# A minibinder for a GntR family transcriptional regulator

The surface covered by this binder lay across helices and loops of a GntR family transcriptional regulator from Alphaproteobacteria, and mixed greasy side chains with histidines and exposed backbone. The binder, 81 residues long, met it mainly with its fourth and fifth helices. All structures and binding effects described here were computed, not measured.

Target sequence: MAQSGKTTKAEVLDHLRHAILTQALAPGADLDEATLSEQWQMSRTPLRDVLRQLAGEGYVEIRENRGARVAEMSHTTLRDFFWQHQ

Starting binder: MSLKEEVRKRLEEVLEIAKKVAPELMKEFPFSEEDVDKAVEKLAEEPREEAMEILEIAYMLAKKGPHHIAVVVMYLRQFIA

Predicted starting complex, target first:
Amino acid sequence: MAQSGKTTKAEVLDHLRHAILTQALAPGADLDEATLSEQWQMSRTPLRDVLRQLAGEGYVEIRENRGARVAEMSHTTLRDFFWQHQ
Amino acid sequence: MSLKEEVRKRLEEVLEIAKKVAPELMKEFPFSEEDVDKAVEKLAEEPREEAMEILEIAYMLAKKGPHHIAVVVMYLRQFIA
């Protein structure tokens, strides 16, 4: 709804978590920074913080030189997530 | 007990603890009987030991809290899309 004021990192985080869990953003989908920056009226620095937080939470995979994408969960990735969060 | 029956039993245990630990998340992303059927079918395509390992991991993650449950939900929802 209204984004007439400042868009906070918390608002973008909530939206992206929900979009990923509902698969409105499909597994493996690219998360284009320019598109997200324009959509959320958020500069690149706080947006990158959002993407890094989502990556730490397991929602997103950050790829060197190719940006971020929605995580594709597999047996291996879930096992790796478990070991990281023991 | 067949692999599918064993997978279903374990999956239902995961979902039960997830509802207890993260009731708001599980209310927002519920698993119907059809959803469970689909997930059981997909998990039973794996060798028994792999299916049992991932279900044990899912259970242990579900006990940790809502953040971990969200990742388990993300994993399981791939099978029911």

Each variant was built on the best design so far, called the reference, and compared with it. Substitutions always refer to the binder, and the residues they contact belong to the target.

1. E50D + Y59S + H67K + H68P gave a predicted loss. The shorter D50 gave up a hydrogen bond to the target's H75, and proline in helix 5 lost most of the contact H68 had made with F81 and H85. K67 gained a salt bridge to E57, while binder position 59 stayed off the interface. No single substitution could be blamed.

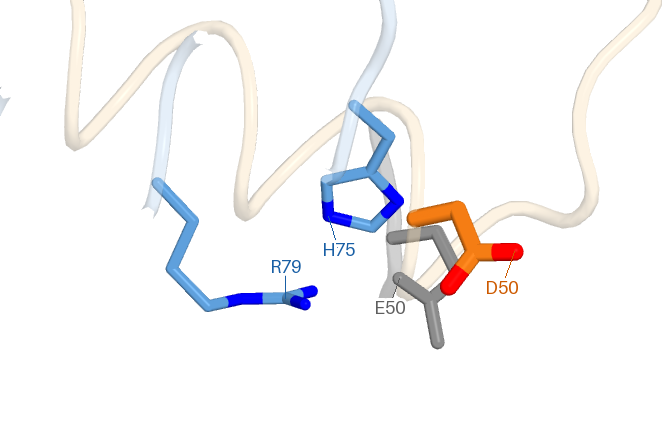
E50D beside target H75 and R79, with the old side chain in gray, the new one in orange and target residues in blue. Dashes in these pictures mark polar contacts in a single prediction; the text counts only contacts that most of the models share.

2. F29M made a poorer predicted binder. From a binder loop, the phenylalanine had rested against the target's H18, L21 and T22. Methionine kept L21 and T22 but lost H18, suggesting that a broad ring covered this patch better than a flexible chain.

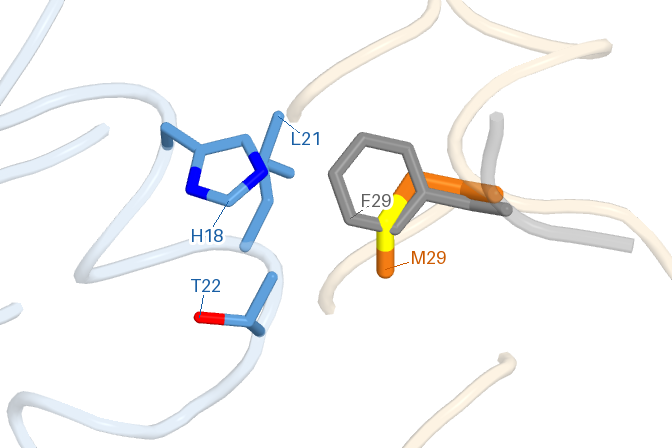
F29M with target H18, L21 and T22.

3. With L25F + E28S, both in helix 2, predicted binding was essentially unchanged. F25 made fuller contact with the target's L21, while S28 lost the hydrogen bond to H18. Either both effects were small or they cancelled, and the pair was not kept.

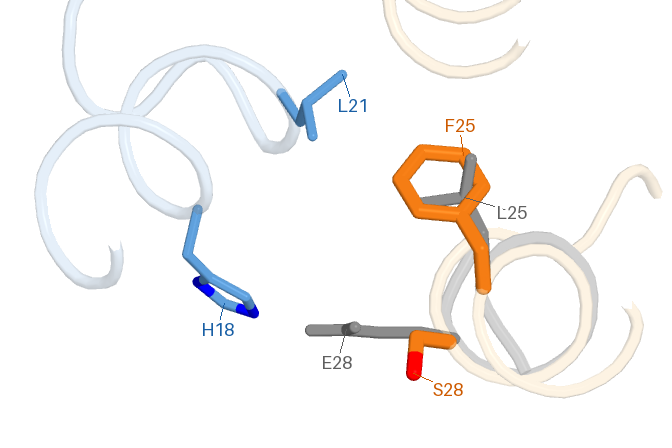
L25F and E28S with target H18 and L21.

4. A70G produced a predicted gain and became the reference. Alanine and glycine alike only grazed the target's L21 and Y59, but the binder's V71 now reached L78 and its M74 reached L21, although Q78 lost some contact with M73. Removing a methyl group may have let helix 5 settle closer.

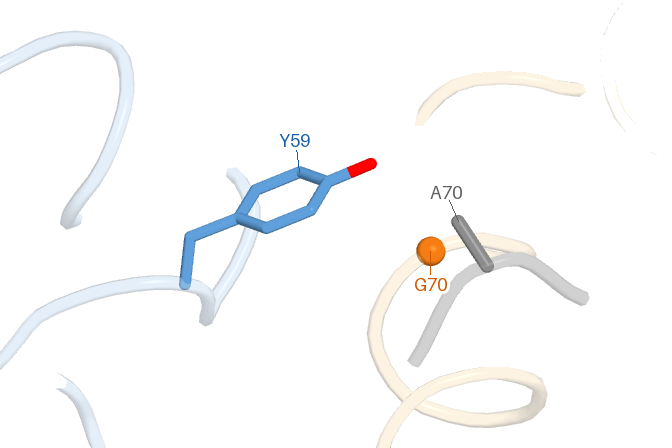
A70G beside target Y59.

5. F29Q + L61W + G70H + V73Y brought a large predicted loss. The variant could not be placed reliably on the target, so its contacts were unknown. It replaced the ring at 29 with a polar group and enlarged side chains facing L21, Y59 and the L78, F81 and F82 patch, making crowding a plausible cause.

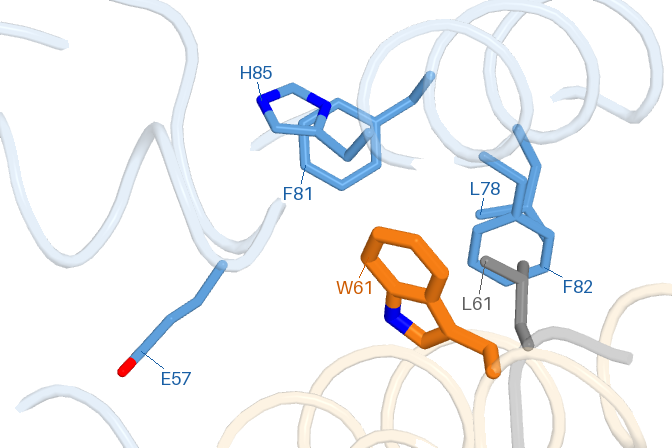
L61W with target E57, L78, F81, F82 and H85.

6. After G70Y + M74W, predicted binding was sharply reduced, again with no dependable model of the complex. The binder's M74 had nestled among I20, L21, Y59, A71 and M73. Large rings on neighboring turns of helix 5 probably overfilled that space.

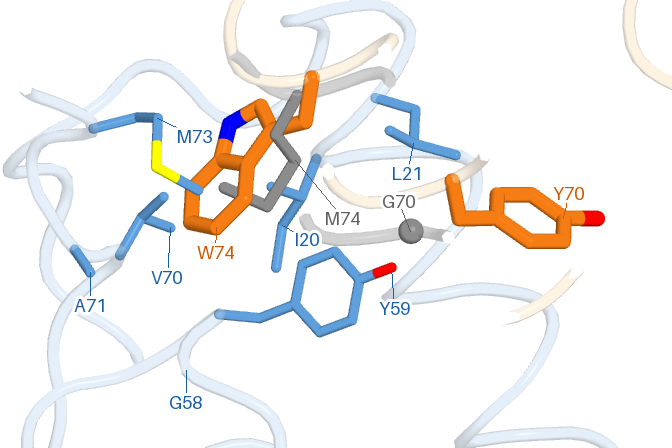
M74W and G70Y with target I20, L21, G58, Y59, V70, A71 and M73.

7. M74L on its own was a poorer predicted binder. Leucine still touched the target's I20, L21 and M73 but no longer Y59 or A71, and the binder's H68 slipped off H85. The pocket seemed to suit methionine's long, unbranched shape.

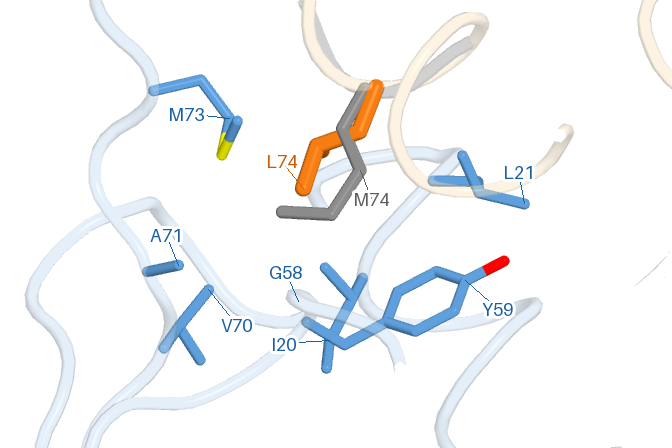
M74L with target I20, L21, G58, Y59, V70, A71 and M73.

8. Y75L caused a large predicted loss. Leucine kept the tyrosine's contacts with the target's M73 and L78 but lost S74. Despite new contacts elsewhere, the binder's L61 and V71 also left L78, and M74 left L21. The flat ring may have supported the packing around it.

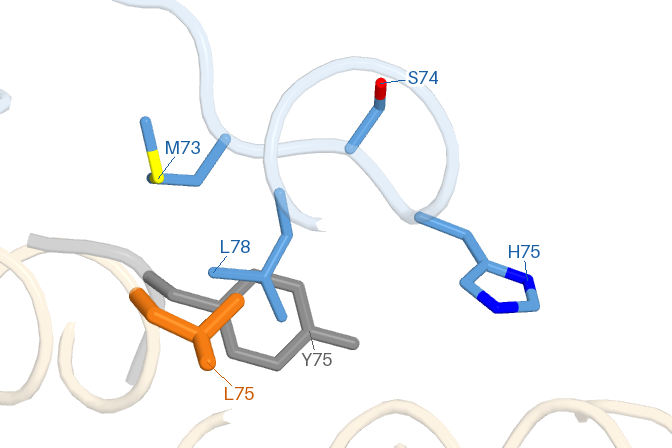
Y75L with target M73, S74, H75 and L78.

9. A58L + H67K improved predicted binding, and both were carried forward. L58 extended from helix 4 to the target's L78, which alanine had not reached, while the binder's I54, L61 and V71 lost touch with it. K67 gave up histidine's hydrogen bond to E57 and only brushed G56 and E57. The new hydrophobic contact was a plausible source of the gain, but it was not tested alone.

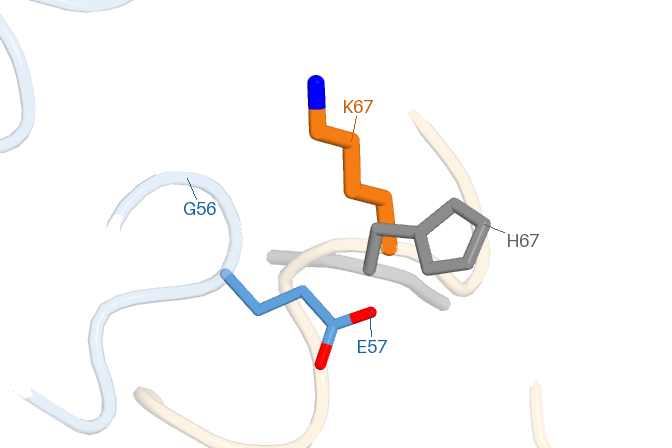
H67K beside target G56 and E57.

10. I57E + K67Y + G70F + Y75F made a far poorer predicted binder. The binder's E57 hydrogen bonded to H75 but lost L78, and put a charge beside F82. Y67 leaned on the target's E57, F70 met R17, L21 and Y59, and F75 added S74. The added contacts did not rescue the variant, perhaps because charge at 57 or bulk at 70 was costly.

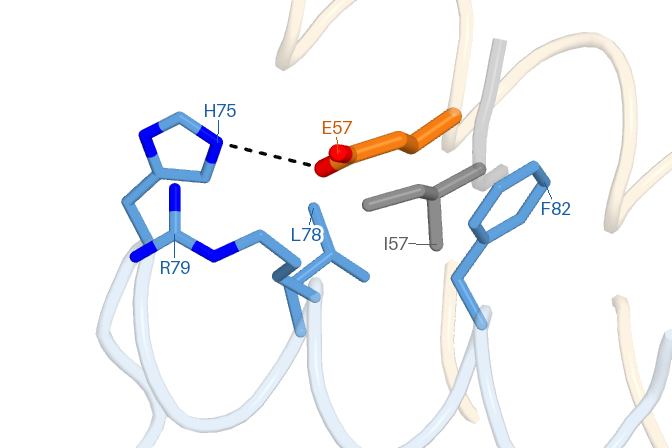
I57E with target H75, L78, R79 and F82.

11. H68Q greatly reduced predicted binding. Histidine had lain against the target's E57 and F81, whereas glutamine only skimmed F81. Both side chains can form hydrogen bonds, so the missing property was probably the flat aromatic face.

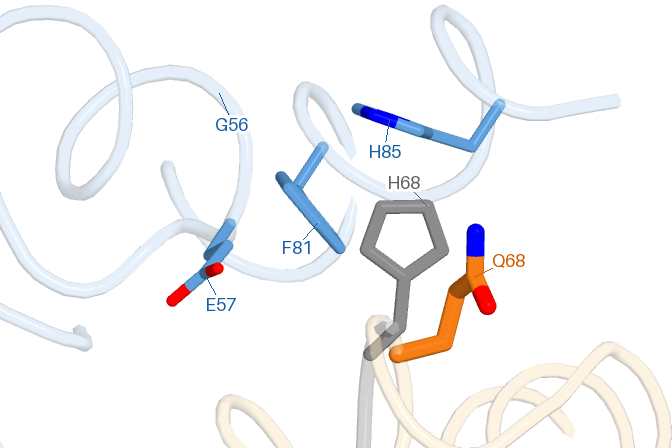
H68Q with target G56, E57, F81 and H85.

12. E50R + E53D + I57M + H68Y gave a predicted gain and became the reference. Y68 lay against the target's F81 and H85 and hydrogen bonded to the latter. R50 and D53 retained hydrogen bonds to H75, though D53 lost the salt bridge to R79, and M57 kept isoleucine's contacts with L78, R79 and F82. A larger ring at 68 fitted the lesson of variant 11, but the credit belonged to the group.

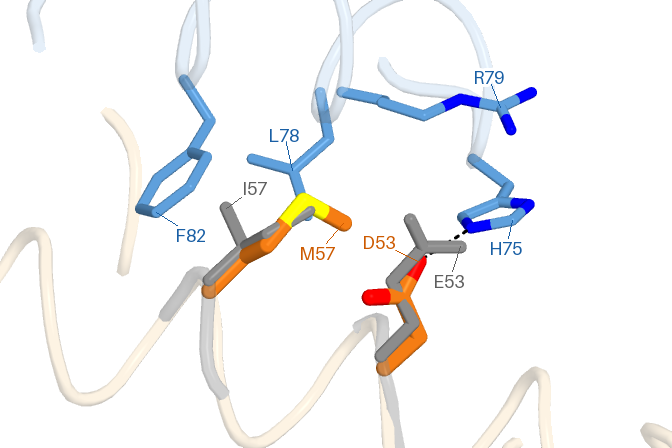
I57M and E53D with target H75, L78, R79 and F82.

13. Y75F left predicted binding about the same and was not kept. Phenylalanine held the target's M73 and L78 and added S74, while the binder's R50 and Y68 lost their hydrogen bonds. Set beside Y75L, this suggested that the ring mattered and the hydroxyl was dispensable.

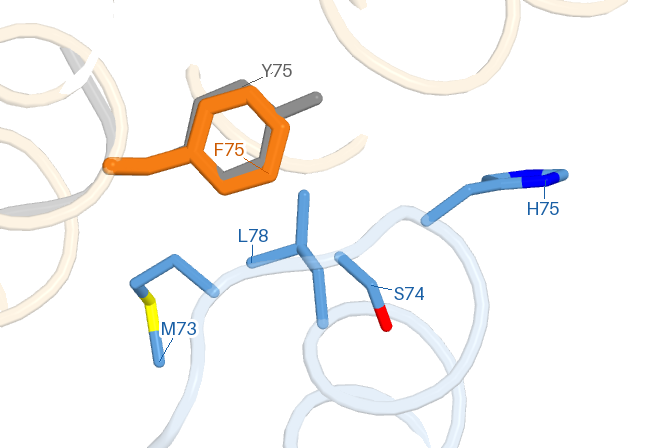
Y75F with target M73, S74, H75 and L78.

14. For F29Q + L58Y + L61S + V73M, the result was a large predicted loss. No trustworthy binding arrangement emerged. Polar residues had replaced hydrophobic ones facing the target's L21 and T22 (position 29) and F81 and F82 (position 61), while 58 and 73 grew larger. Any of these could have contributed.

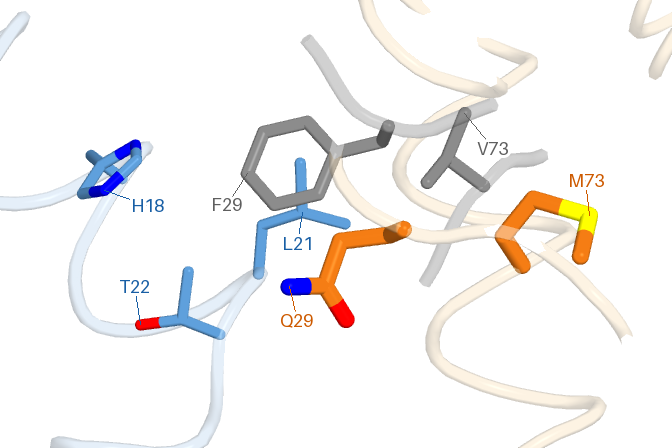
F29Q and V73M with target H18, L21 and T22.

15. M57L + K67P + Y68P + M74L was a much poorer predicted binder. L57 kept the same partners and P67 touched the target's E57, but P68 lost H85 and most of its contact with F81, and L74 lost L21 and A71. Losing the ring at 68 and the methionine at 74 had each hurt before, and consecutive prolines may also have distorted helix 5.

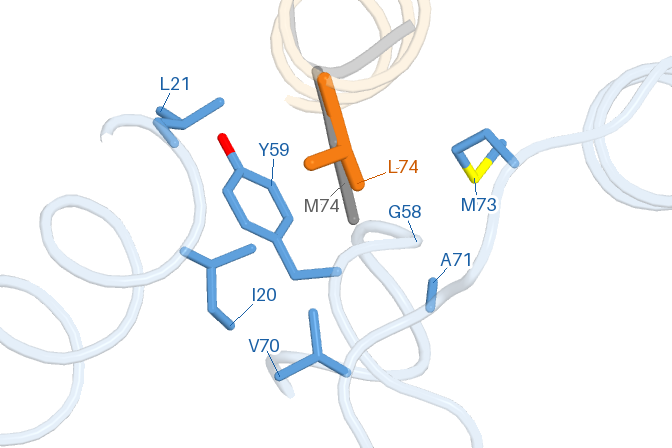
M74L with target I20, L21, G58, Y59, V70, A71 and M73.

16. With V71K, predicted binding improved, and this variant became the reference. Lysine preserved valine's contacts with the target's G58, M73 and F81 and added a hydrogen bond to the G58 backbone. Its long carbon chain apparently served as a hydrophobic surface while delivering an amine to a carbonyl in the loop.

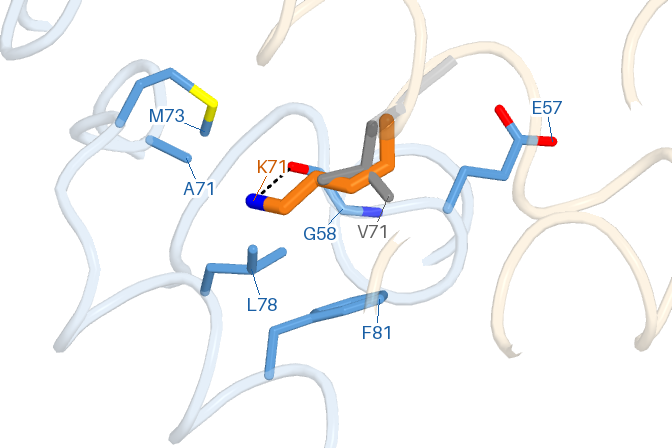
V71K with target E57, G58, A71, M73, L78 and F81.

17. D53S + I54V led to a large predicted loss. Serine lost the hydrogen bond to the target's H75, though V54 still touched that histidine. Farther away, the binder's K67 left G56 and its R77 lost a hydrogen bond to the L21 backbone. Shortening both side chains may have loosened the seating of helix 4.

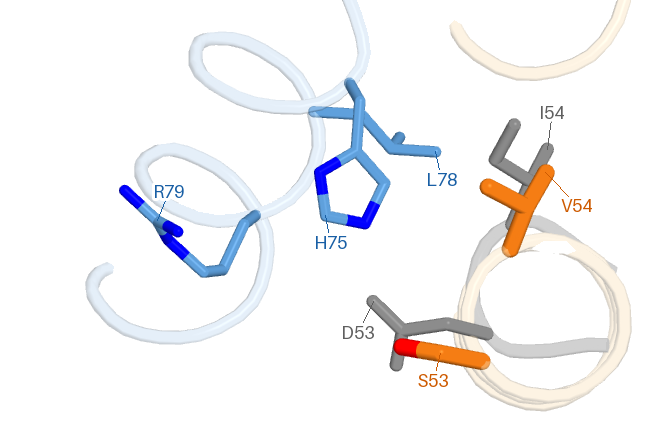
I54V and D53S with target H75, L78 and R79.

18. E28A made no clear difference to predicted binding and was not adopted. Alanine removed the hydrogen bond to the target's H18, as serine had in variant 3, so that bond appeared to contribute little.

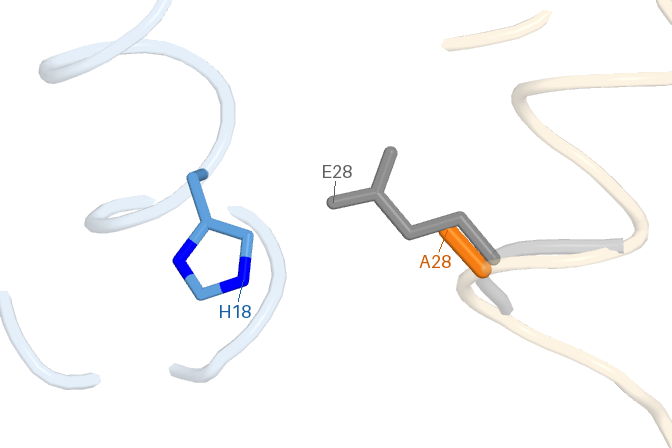
E28A beside target H18.

19. R50K left predicted binding much as it was, and arginine was retained. Both side chains rested against the target's H75 without a hydrogen bond, suggesting that either long, basic residue would serve.

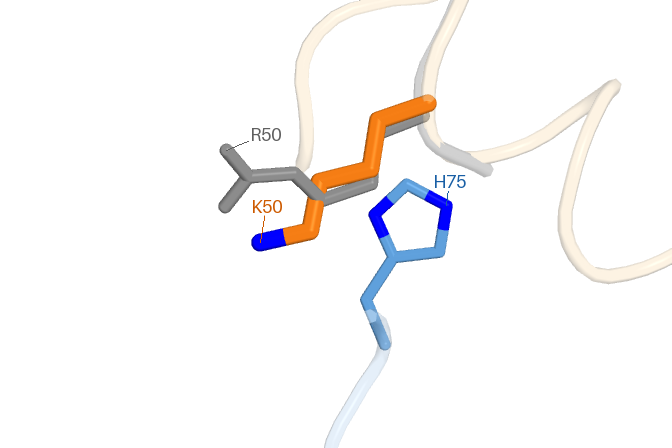
R50K beside target H75.

The best design was variant 16, which carried E50R + E53D + I57M + A58L + H67K + H68Y + A70G + V71K. It was a far better predicted binder than the starting design, and its interface was modelled with confidence.

Final binder: MSLKEEVRKRLEEVLEIAKKVAPELMKEFPFSEEDVDKAVEKLAEEPRERAMDILEMLYMLAKKGPKYIGKVVMYLRQFIA

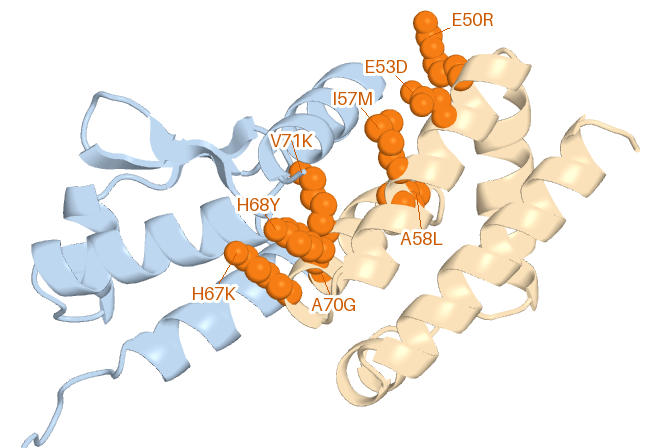
The final complex, with the target in pale blue, the binder in pale orange and side chains that differ from the start as orange spheres.

For this target, the predictions favored a closely fitted helix 5. That meant glycine at binder position 70, methionine at 74 in the pocket formed by target I20, Y59, A71 and M73, and lysine at 71 to reach the G58 backbone. Aromatic rings were preferred at 68, against F81 and H85, and at 75, against M73 and L78. The binder's R77 and Q78 added hydrogen bonds to target backbone, though neither was varied.

On helix 4, the favored design covered target L78, F81 and F82 with hydrophobic residues at 57, 58, 60 and 61, and met H75 with D53 and I54, although none of these was tested singly. Phenylalanine was preferred to methionine at 29, over L21 and T22, while positions 28 and 50 allowed some latitude.

The predictions argued against leucine at 74 or 75, glutamine at 68, and shrinking 53 and 54 together. Bulk at 70, proline at 68 and polar residues at 29, 57 or 61 appeared only in combinations, all of which were poorer predicted binders.